Client: What surface does my nanobody cover on its target, acetyl-CoA carboxytransferase from Pediococcus?

The target sequence is MGMVIILKNDLATKIKLVRSSDRVTAQRLIKSMFNDVIELHGDHINGDDHALFSGIGRLGKIPVTLFAVDRGQTVTERQDKNGGAVRASGYRKAIHGLKLAERFNRPVISFLNMPGADASVDSENEGQSKMIADMIAAMGAATVPNLVIIVGEGHSGGALAFANANRIIMLENALFSVAAPEAMAAILRNNDLKEVVPMTASKLLDIKLVDQVINEDQNLVKNLRVAIVEWLDDFSSVSEAKLVDQRYQKFIDVLNFWNEM

The starting binder is QVQLQESGGGVVGPGGSLRLACAFSGRTSGLILMAWFRQTPGEERDFVAAINWNGGSTSYGDFVEGRFTITRDNAKNTVNLQMNFLKPEDTADYYCAAYRISASGQLYLYWGQGTQVTVSS

Here is the predicted structure of the unmutated complex.
């Protein structure tokens, strides 16, 4: 009885939490868990999308490629980061970083808090739909292990591109869906749809669309780091072909689930 | 925006072969993959095979067991499913699907009308 009531109110509370200026950022998590972090800037011909961090770091002795999307915590930061809405140049930067990760045999870890991909006319003119599709394909075909961690929220095909991964981890209060920003707004206004559309970490774990949920207590950083180490260990001996096969089957399951909604 | 038309279904004996084709037309910008599903009456659709639009990577449902092959023919604008060693359990309506992402990141799924495959004992 009480558990059902808590679940019905849980989505609205989680939405406020993950969109709060107090939300833990991907930037802070990365600084807490990784050493020697270096940002790699994208192709300057088409601009450098600050919504997407692309870089290299080390987890202990293991070099990794890092992608991160944060919304921005100040007005100036949000403007600079486009509120976390990644543009075509951002996805192009990510594809380049992924190709380098493959060349240098670095596992890839993505940290997301984003509303979805940028839907502006300018993004469409720069080939946004192609870049999202290319990123989805590149992440699926990656010859190195990849992992996505939903820190705040991840929506639309923009987030799905990073979720095409061997493992999907969500923080306890994070939200994940393939709904585009306009569809998300409609869902949030309709209490019946909020009950039916599973977006929360616990719901998605129950139906096995998400592999692991990390509690947001005092041990968050420690437990998340342990989960990352376990992911690296689980996939360290897996062949490239099996990485691709596992990822592709998982991605098809995600697509089929969301299309049946 | 994307139109799909299946063909190649029919009746075949156990152990036989069929080749399904899915002709596609319309918008290909943002297309991420094409797939085959099958369905028997009163049951959910089963995933059969998928092929990435870019790069051509493929995946198969567990029940396929190496018997089916999905390919893309760029000259004919088709995605084909070669089905070998057919079993009575393979009897179903077979549907082609296409997944596309818009610039806003919206996921679109398009279905064909289906083609019947019957494996008679």
């Amino acid at each position: 009885m009480g558990m059902v009531i808590i679940l019905k109110n849980d989505l609205a509370t989680k939405i406020k939490l993950v969109r709060s200026s107090d939300r833990v950022t991907a930037q802070r998590l990365i600084k807490s868990m990784f050493n020697d972090v270096i940002e790699l800037h994208g192709d300057h011909i088409n601009g450098d999308d600050h919504a997407l961090f692309s870089g290299i770091g080390r987890l202990g002795k293991i070099p990794v490629t890092l992608f991160a999307v944060d919304r921005g915590q100040t007005v100036t930061e949000r403007q600079d980061k486009n509120g976390g809405a990644v543009r075509a140049s951002g996805y192009r930067k990510a594809i380049h970083g992924l190709k380098l990760a493959e060349r240098f045999n670095r596992p890839v870890i993505s940290f997301l808090n984003m509303p979805g991909a940028d839907a502006s006319v300018d993004s469409e003119n720069e080939g946004q739909s192609k870049m999202i599709a290319d990123m989805i394909a590149a992440m699926g075909a990656a010859t190195v292990p990849n992992l996505v961690i939903i820190v705040g929220e991840g929506h639309s095909g923009g987030a799905l591109a990073f979720a095409n991964a061997n493992r999907i981890i969500m923080l306890e209060n994070a939200l994940f869906s393939v709904a585009a920003p306009e569809a998300m707004a409609a869902i949030l206004r309709n209490n019946d749809l909020k009950e039916v559309v599973p977006m929360t970490a616990s719901k998605l774990l129950d139906i096995k669309l998400v592999d692991q949920v990390i509690n947001e207590d005092q041990n968050l950083v420690k437990n998340l780091r342990v989960a990352i180490v376990e992911w690296l260990d689980d996939f360290s001996s897996v062949s490239e072909a099996k990485l691709v096969d596992q990822r592709y089957q998982k991605f098809i399951d995600v697509l089929n689930f969301w299309n049946e909604m | 925006q994307v139109q799909l038309q299946e063909s190649g279904g029919g009746v075949v004996g156990p152990g036989g072969s069929l080749r399904l084709a899915c002709a596609f037309s319309g918008r290909t910008s943002g297309l991420i993959l094409m797939a085959w599903f099958r369905q028997t009456p009163g049951e959910e659709r089963d995933f059969v095979a998928a092929i990435n639009w870019n790069g051509g990577s493929t995946s198969y449902g567990d029940f396929v067991e190496g018997r089916f092959t999905i390919t893309r023919d760029n000259a004919k604008n088709t995605v084909n499913l070669q089905m070998n060693f057919l079993k009575p359990e393979d009897t179903a309506d077979y549907y082609c699907a296409a997944y596309r992402i818009s610039a806003s990141g919206q996921l679109y799924l398009y279905w064909g009308q289906g083609t019947q495959v019957t494996v008679s004992s």

Consultant: Mostly helices and the loops beside them. Numbering each chain sequentially, without an antibody scheme, the binder's CDR1 lies on target Ala133, Ile136 and Phe251, CDR2 gathers around Tyr248, and CDR3 reaches from Gly157 to Leu255 and Asn256. Every structure and outcome we discuss is computed rather than measured.

Client: If the binder carries I32V, does its predicted binding get stronger?

Consultant: No, it weakens. Ile32 in CDR1 rests on target Ala133, Ile136 and Phe251. Valine is a carbon shorter and may fill that hydrophobic patch less well, but the mutant has no reliable placement to confirm this. The starting design stays.

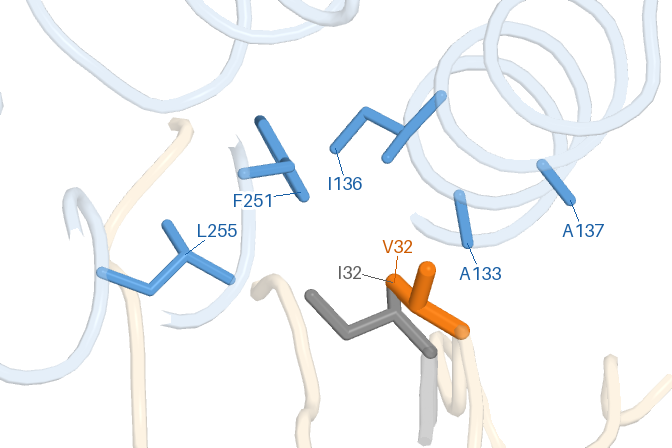
I32V near target Ala133, Ile136 and Phe251, with the old side chain gray, the new one orange and target residues blue. The close-ups each come from a single predicted structure, whose polar contacts are dashed; a bond that most other predictions lack is treated as absent in the text.

Client: Can you check whether S29M, G105L and L107G give the target a stronger partner?

Consultant: A far weaker one is predicted, with no dependable pose. Originally, binder Ser29 grazes target Ser129, Gly105 makes a backbone hydrogen bond with Gly157, and Leu107 leans on Leu255. Crowding at 105 or lost packing at 107 could each be responsible.

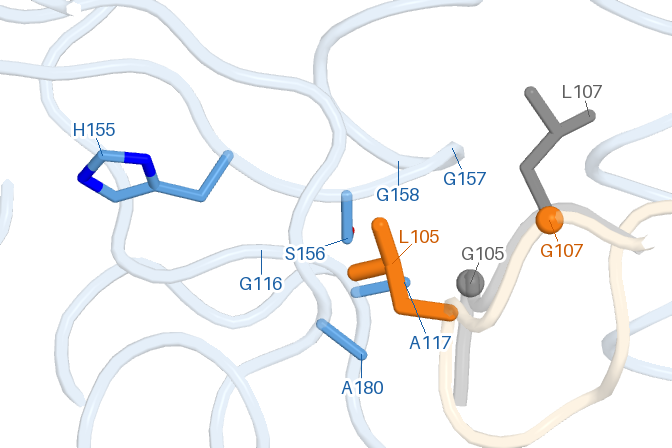
G105L and L107G, laid onto the earlier design's pose, near target Ala117, Ser156 and Gly157.

Client: Is G30V with L107Y a gain, a loss or neutral?

Consultant: A large predicted loss. Binder Gly30 only skims target Ser129 and Ala133, while Leu107 sits against Leu255. Both replacements add bulk that may not fit, though the mutant's position is too uncertain to tell.

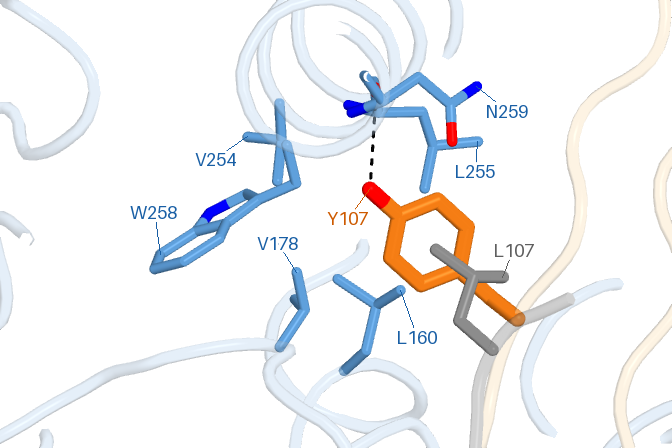
L107Y near target Leu160, Val178 and Leu255.

Client: Does Y108E leave binding increased, decreased or unchanged?

Consultant: Increased, in the prediction, making this the best design so far. Neither tyrosine nor glutamate at this CDR3 position keeps contact with the target, so the effect is presumably indirect. Elsewhere, binder Leu33 gains target Leu255 and Phe47 gains Asn256, while Asn54 loses its hydrogen bond to Asp134.

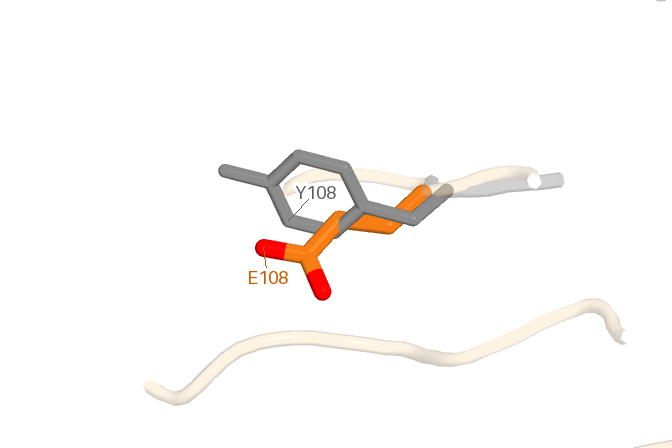
Y108E, with no target residue close enough to be drawn.

Client: Would adding S29F, N54L and S57L strengthen binding?

Consultant: No, it is expected to weaken sharply. Binder Ser29 lies lightly against target Ser129 and Lys130, Asn54 brushes Asp134 and Ala137, and Ser57 rests on Tyr248. All these small polar residues become larger and hydrophobic, and no convincing pose emerges to single out a cause.

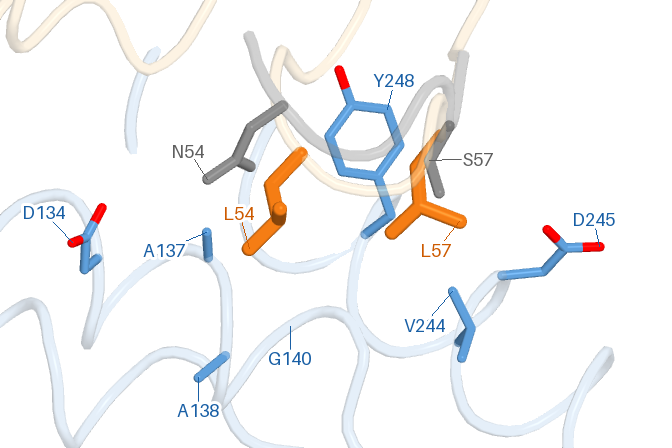
S57L and N54L, laid onto the earlier design's pose, near target Asp134, Ala137 and Tyr248.

Client: Do I32V and N52F together make a stronger partner than the best design so far?

Consultant: Yes, a stronger one is predicted, and both carry forward. Binder Val32 keeps target Ala133 and Ile136 but gives up Phe251. In CDR2, Phe52 trades asparagine's side-chain hydrogen bond to Tyr248 for broader packing across Ala137, Tyr248 and Phe251, retaining the backbone bond. The ring may fill space that valine vacates, although N52F is not tested alone.

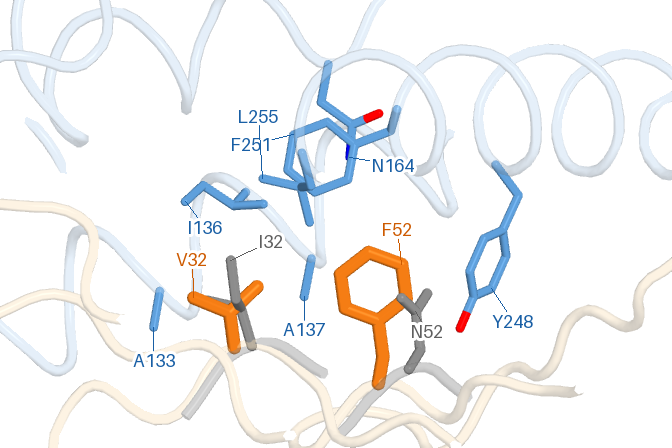
N52F and I32V near target Ala137, Tyr248 and Phe251.

Client: How would you label the mutant with S29N, S57P and G105D?

Consultant: A predicted gain, and all three are kept. Binder Asn29 hydrogen-bonds to target Glu124 and Ser129, where serine had only glancing contact. Pro57 keeps the backbone bond to Tyr248 and adds packing on Ala141 and Val244. Asp105 preserves glycine's backbone bond with Gly157 and adds hydrogen bonds to Ser156 and the backbones of Ala117, Gly157 and Gly158. Backbone NH groups suit a carboxylate well, but the credit belongs to the set.

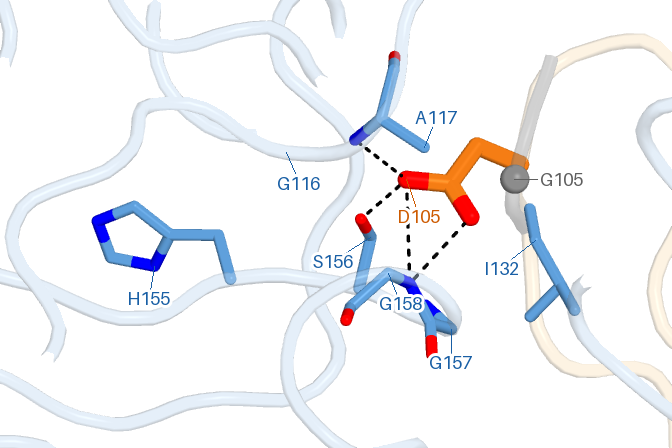
G105D near target Ala117, Ser156, Gly157 and Gly158.

Client: How do you classify the effect of P57I with L107P?

Consultant: Predicted binding is decreased, so both are dropped. Binder Ile57 holds the backbone bond to target Tyr248 but leaves Ala141 and Val244. Leu107 touches Leu160, Val178 and Leu255, whereas proline reaches Ser156 and Val178. Binder Asp105 also loses its bond to Ser156. Thinner hydrophobic packing at either site is a plausible cause.

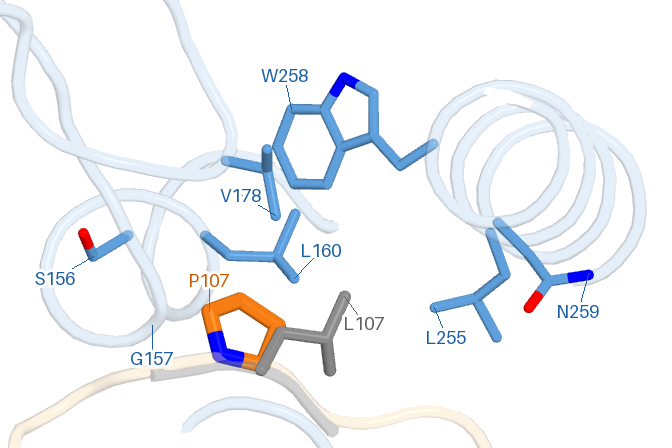
L107P near target Ser156, Leu160, Val178 and Leu255.

Client: With S102W, does binding get stronger?

Consultant: No, the modelled binding weakens. Serine and tryptophan alike hardly meet target Ser129 from this CDR3 position, so the large ring adds no real packing. Binder Asn29 loses its bonds to Glu124 and Ser129, and Gln106 its bond to the Val178 backbone, suggesting the loops shift.

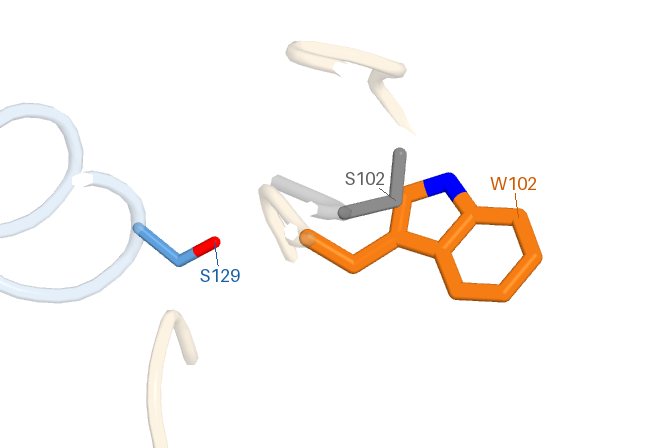
S102W near target Ser129.

Client: Does N54L by itself give the target a stronger partner?

Consultant: No, a much weaker one is predicted. In the best design so far, binder Asn54 hydrogen-bonds to target Asp134, and leucine can only lie against that carboxylate. Binder Gln106 also loses bonds to the Val178 and Ala180 backbones. In this setting, the lost polar contacts seem to go uncompensated.

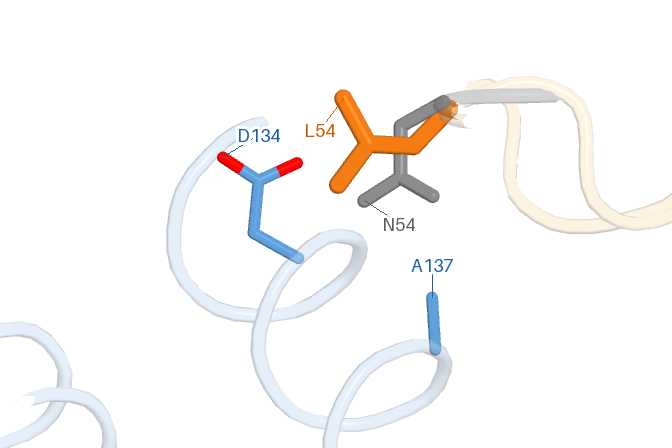
N54L near target Asp134 and Ala137.

Client: Gain, loss or neutral for L33E, A50D and S104I?

Consultant: A large computed loss, with no trustworthy pose. Binder Leu33 and Ala50 both sit against target Tyr248, while Ser104 is at the fringe near Ala119 and Ala180. Burying negative charges beside that ring is probably costly, though S104I may contribute.

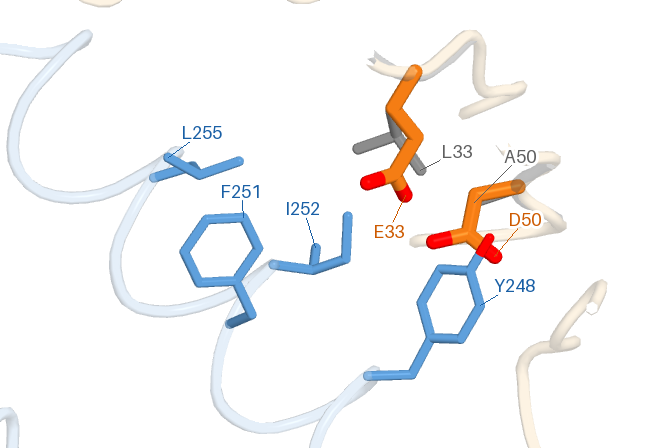
L33E and A50D, laid onto the earlier design's pose, near target Tyr248, Phe251 and Ile252.

Client: Is binding increased, decreased or unchanged with V32I, P57L and Y99F?

Consultant: Essentially unchanged in the prediction, so none is adopted. Binder Ile32 regains target Phe251, and Leu57 keeps proline's contacts while adding packing on Tyr248. Phe99 in CDR3 stays on Leu255 but lacks the hydroxyl that bonds to Asn256. Extra packing may offset lost hydrogen bonding.

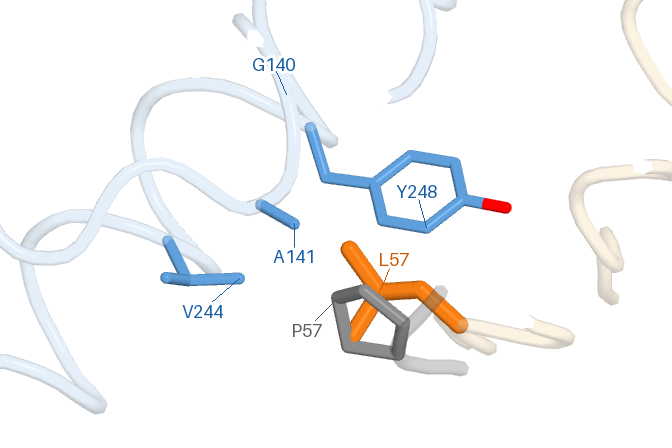
P57L near target Ala141, Val244 and Tyr248.

Client: If the binder carries F52V and Y99W, does it bind more strongly?

Consultant: No, far more weakly, by the prediction. Binder Val52 still touches target Tyr248 but loses the backbone bond and phenylalanine's reach to Ala137 and Gly140. Trp99 keeps Leu255 without bonding to Asn256. The previous mutant tolerates losing that bond, which points toward position 52, though tryptophan's bulk could also matter.

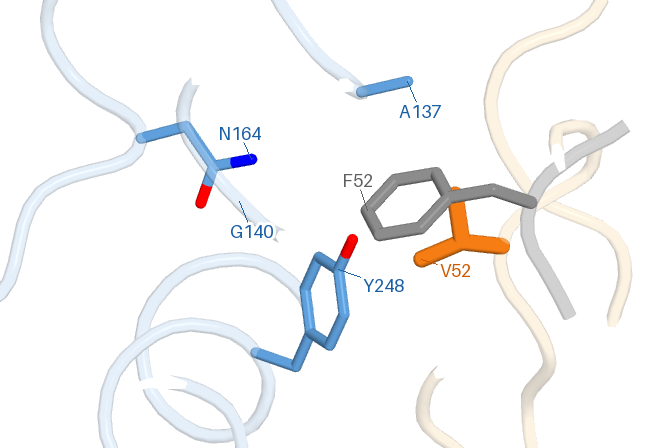
F52V near target Ala137, Gly140 and Tyr248.

Client: Can you check whether V32I with P57R makes a stronger partner?

Consultant: It makes a weaker predicted partner. Binder Arg57 forms a salt bridge with target Asp245 and lies along Val244 and Tyr248, but gives up Ala141 and the backbone bond to Tyr248. Ile32 holds only Ile136, losing Ala133, and Asn29's hydrogen bonds disappear. The salt bridge apparently cannot repay those losses.

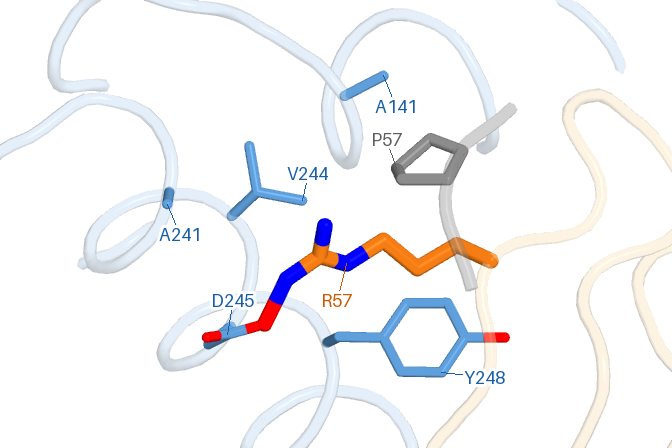
P57R near target Val244, Asp245 and Tyr248.

Client: What label fits S59P, Y99G and D105L?

Consultant: A large predicted loss. Binder Pro59 rests on target Tyr248 as serine does, but Gly99 abandons Leu255 and Asn256. Leu105 touches Ala117, Ala119, Gln128 and Ile132 and keeps the backbone bond with Gly157, yet cannot make aspartate's side-chain hydrogen bonds. Either CDR3 edit could explain much of the drop.

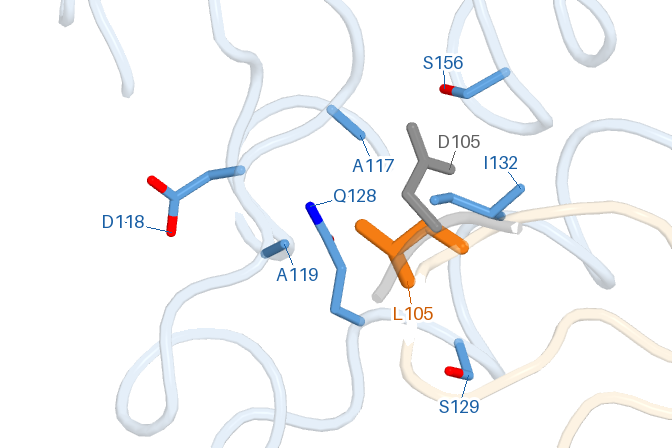
D105L near target Ala117, Ala119, Gln128 and Ile132.

Client: How would you classify A50G, I51P and L109K?

Consultant: Predicted binding is about unchanged, and the best design so far stays. Binder Gly50 retains alanine's backbone bond to target Tyr248 without its packing, and Pro51 loses isoleucine's backbone bond to the same residue. Lys109 keeps leucine's contact with Asn259 and adds a hydrogen bond to Asn256, perhaps balancing the CDR2 losses.

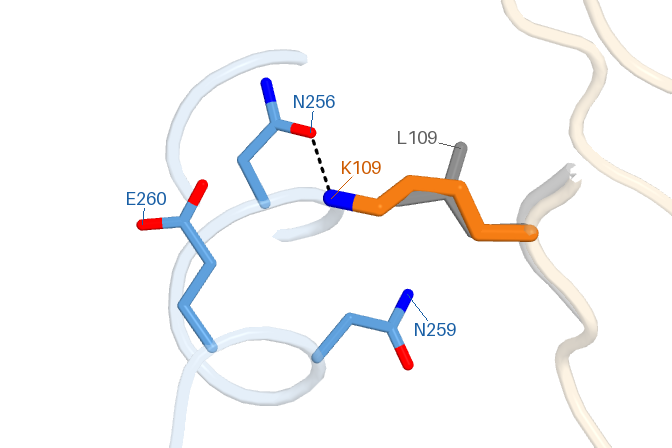
L109K near target Asn256, Asn259 and Glu260.

Client: Would N54L, R100Y and S102W together strengthen binding?

Consultant: Yes, it is predicted to get stronger, and all three are kept. Binder Leu54 again gives up the hydrogen bond to target Asp134, but now packs against Ala137 too. Position 100 has no lasting target contact as arginine or tyrosine, and Trp102, like serine, only grazes Ser129. Binder Asn29 gains a backbone bond with Lys130. N54L and S102W each fare worse alone, and the contacts do not explain the reversal. R100Y may reshape CDR3, but it is not tested separately.

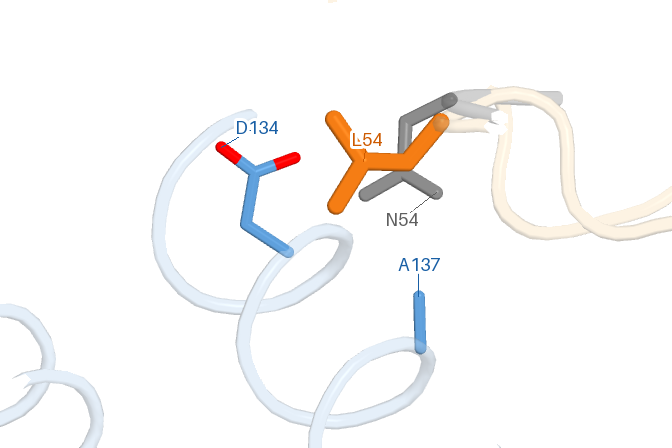
N54L near target Asp134 and Ala137.

Client: Which design is best overall?

Consultant: That mutant, which is predicted to bind far better than the start, with a confidently modelled interface. It carries S29N, I32V, N52F, N54L, S57P, R100Y, S102W, G105D and Y108E.

Its sequence is QVQLQESGGGVVGPGGSLRLACAFSGRTNGLVLMAWFRQTPGEERDFVAAIFWLGGPTSYGDFVEGRFTITRDNAKNTVNLQMNFLKPEDTADYYCAAYYIWASDQLELYWGQGTQVTVSS

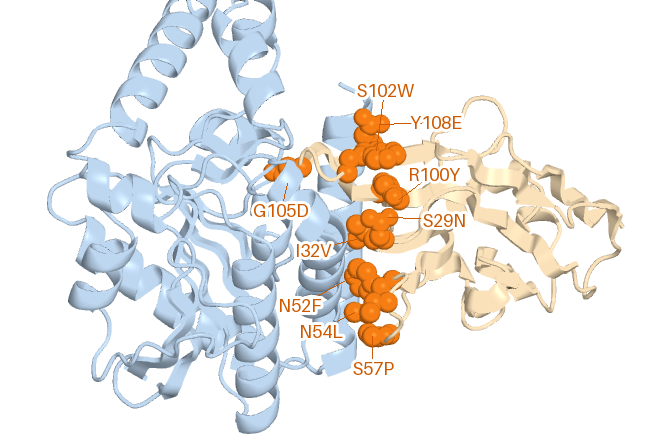
The whole final complex, with the target pale blue, the binder pale orange and side chains that differ from the start as orange spheres.

Client: What does this target want from a binder?

Consultant: The predictions favor uncharged packing around target Tyr248, Phe251 and Ile252, supplied by binder Leu33, Phe37, Phe47 and Ala50, with an aromatic ring at 52 reaching Ala137. They favor proline or perhaps leucine at 57 against Ala141 and Val244, and valine or isoleucine at 32 on Ala133 and Ile136, depending on its neighbors. In CDR3, the better designs have Ile101 on the helix around target Ile132, and Tyr99 and Leu107 on Leu255. Their polar anchors are binder Asp105 in the target's Ala117 and Ser156 to Gly158 loops, and Asn29 beside Ser129.

They disfavor mutants with acidic residues at binder 33 and 50, a small side chain at 52, glycine at 99, leucine at 105, or glycine, proline or tyrosine at 107, though all those edits come in combinations. Leu54 and Trp102 are favored only together with Tyr100, so an edit is best judged alongside the others it will travel with.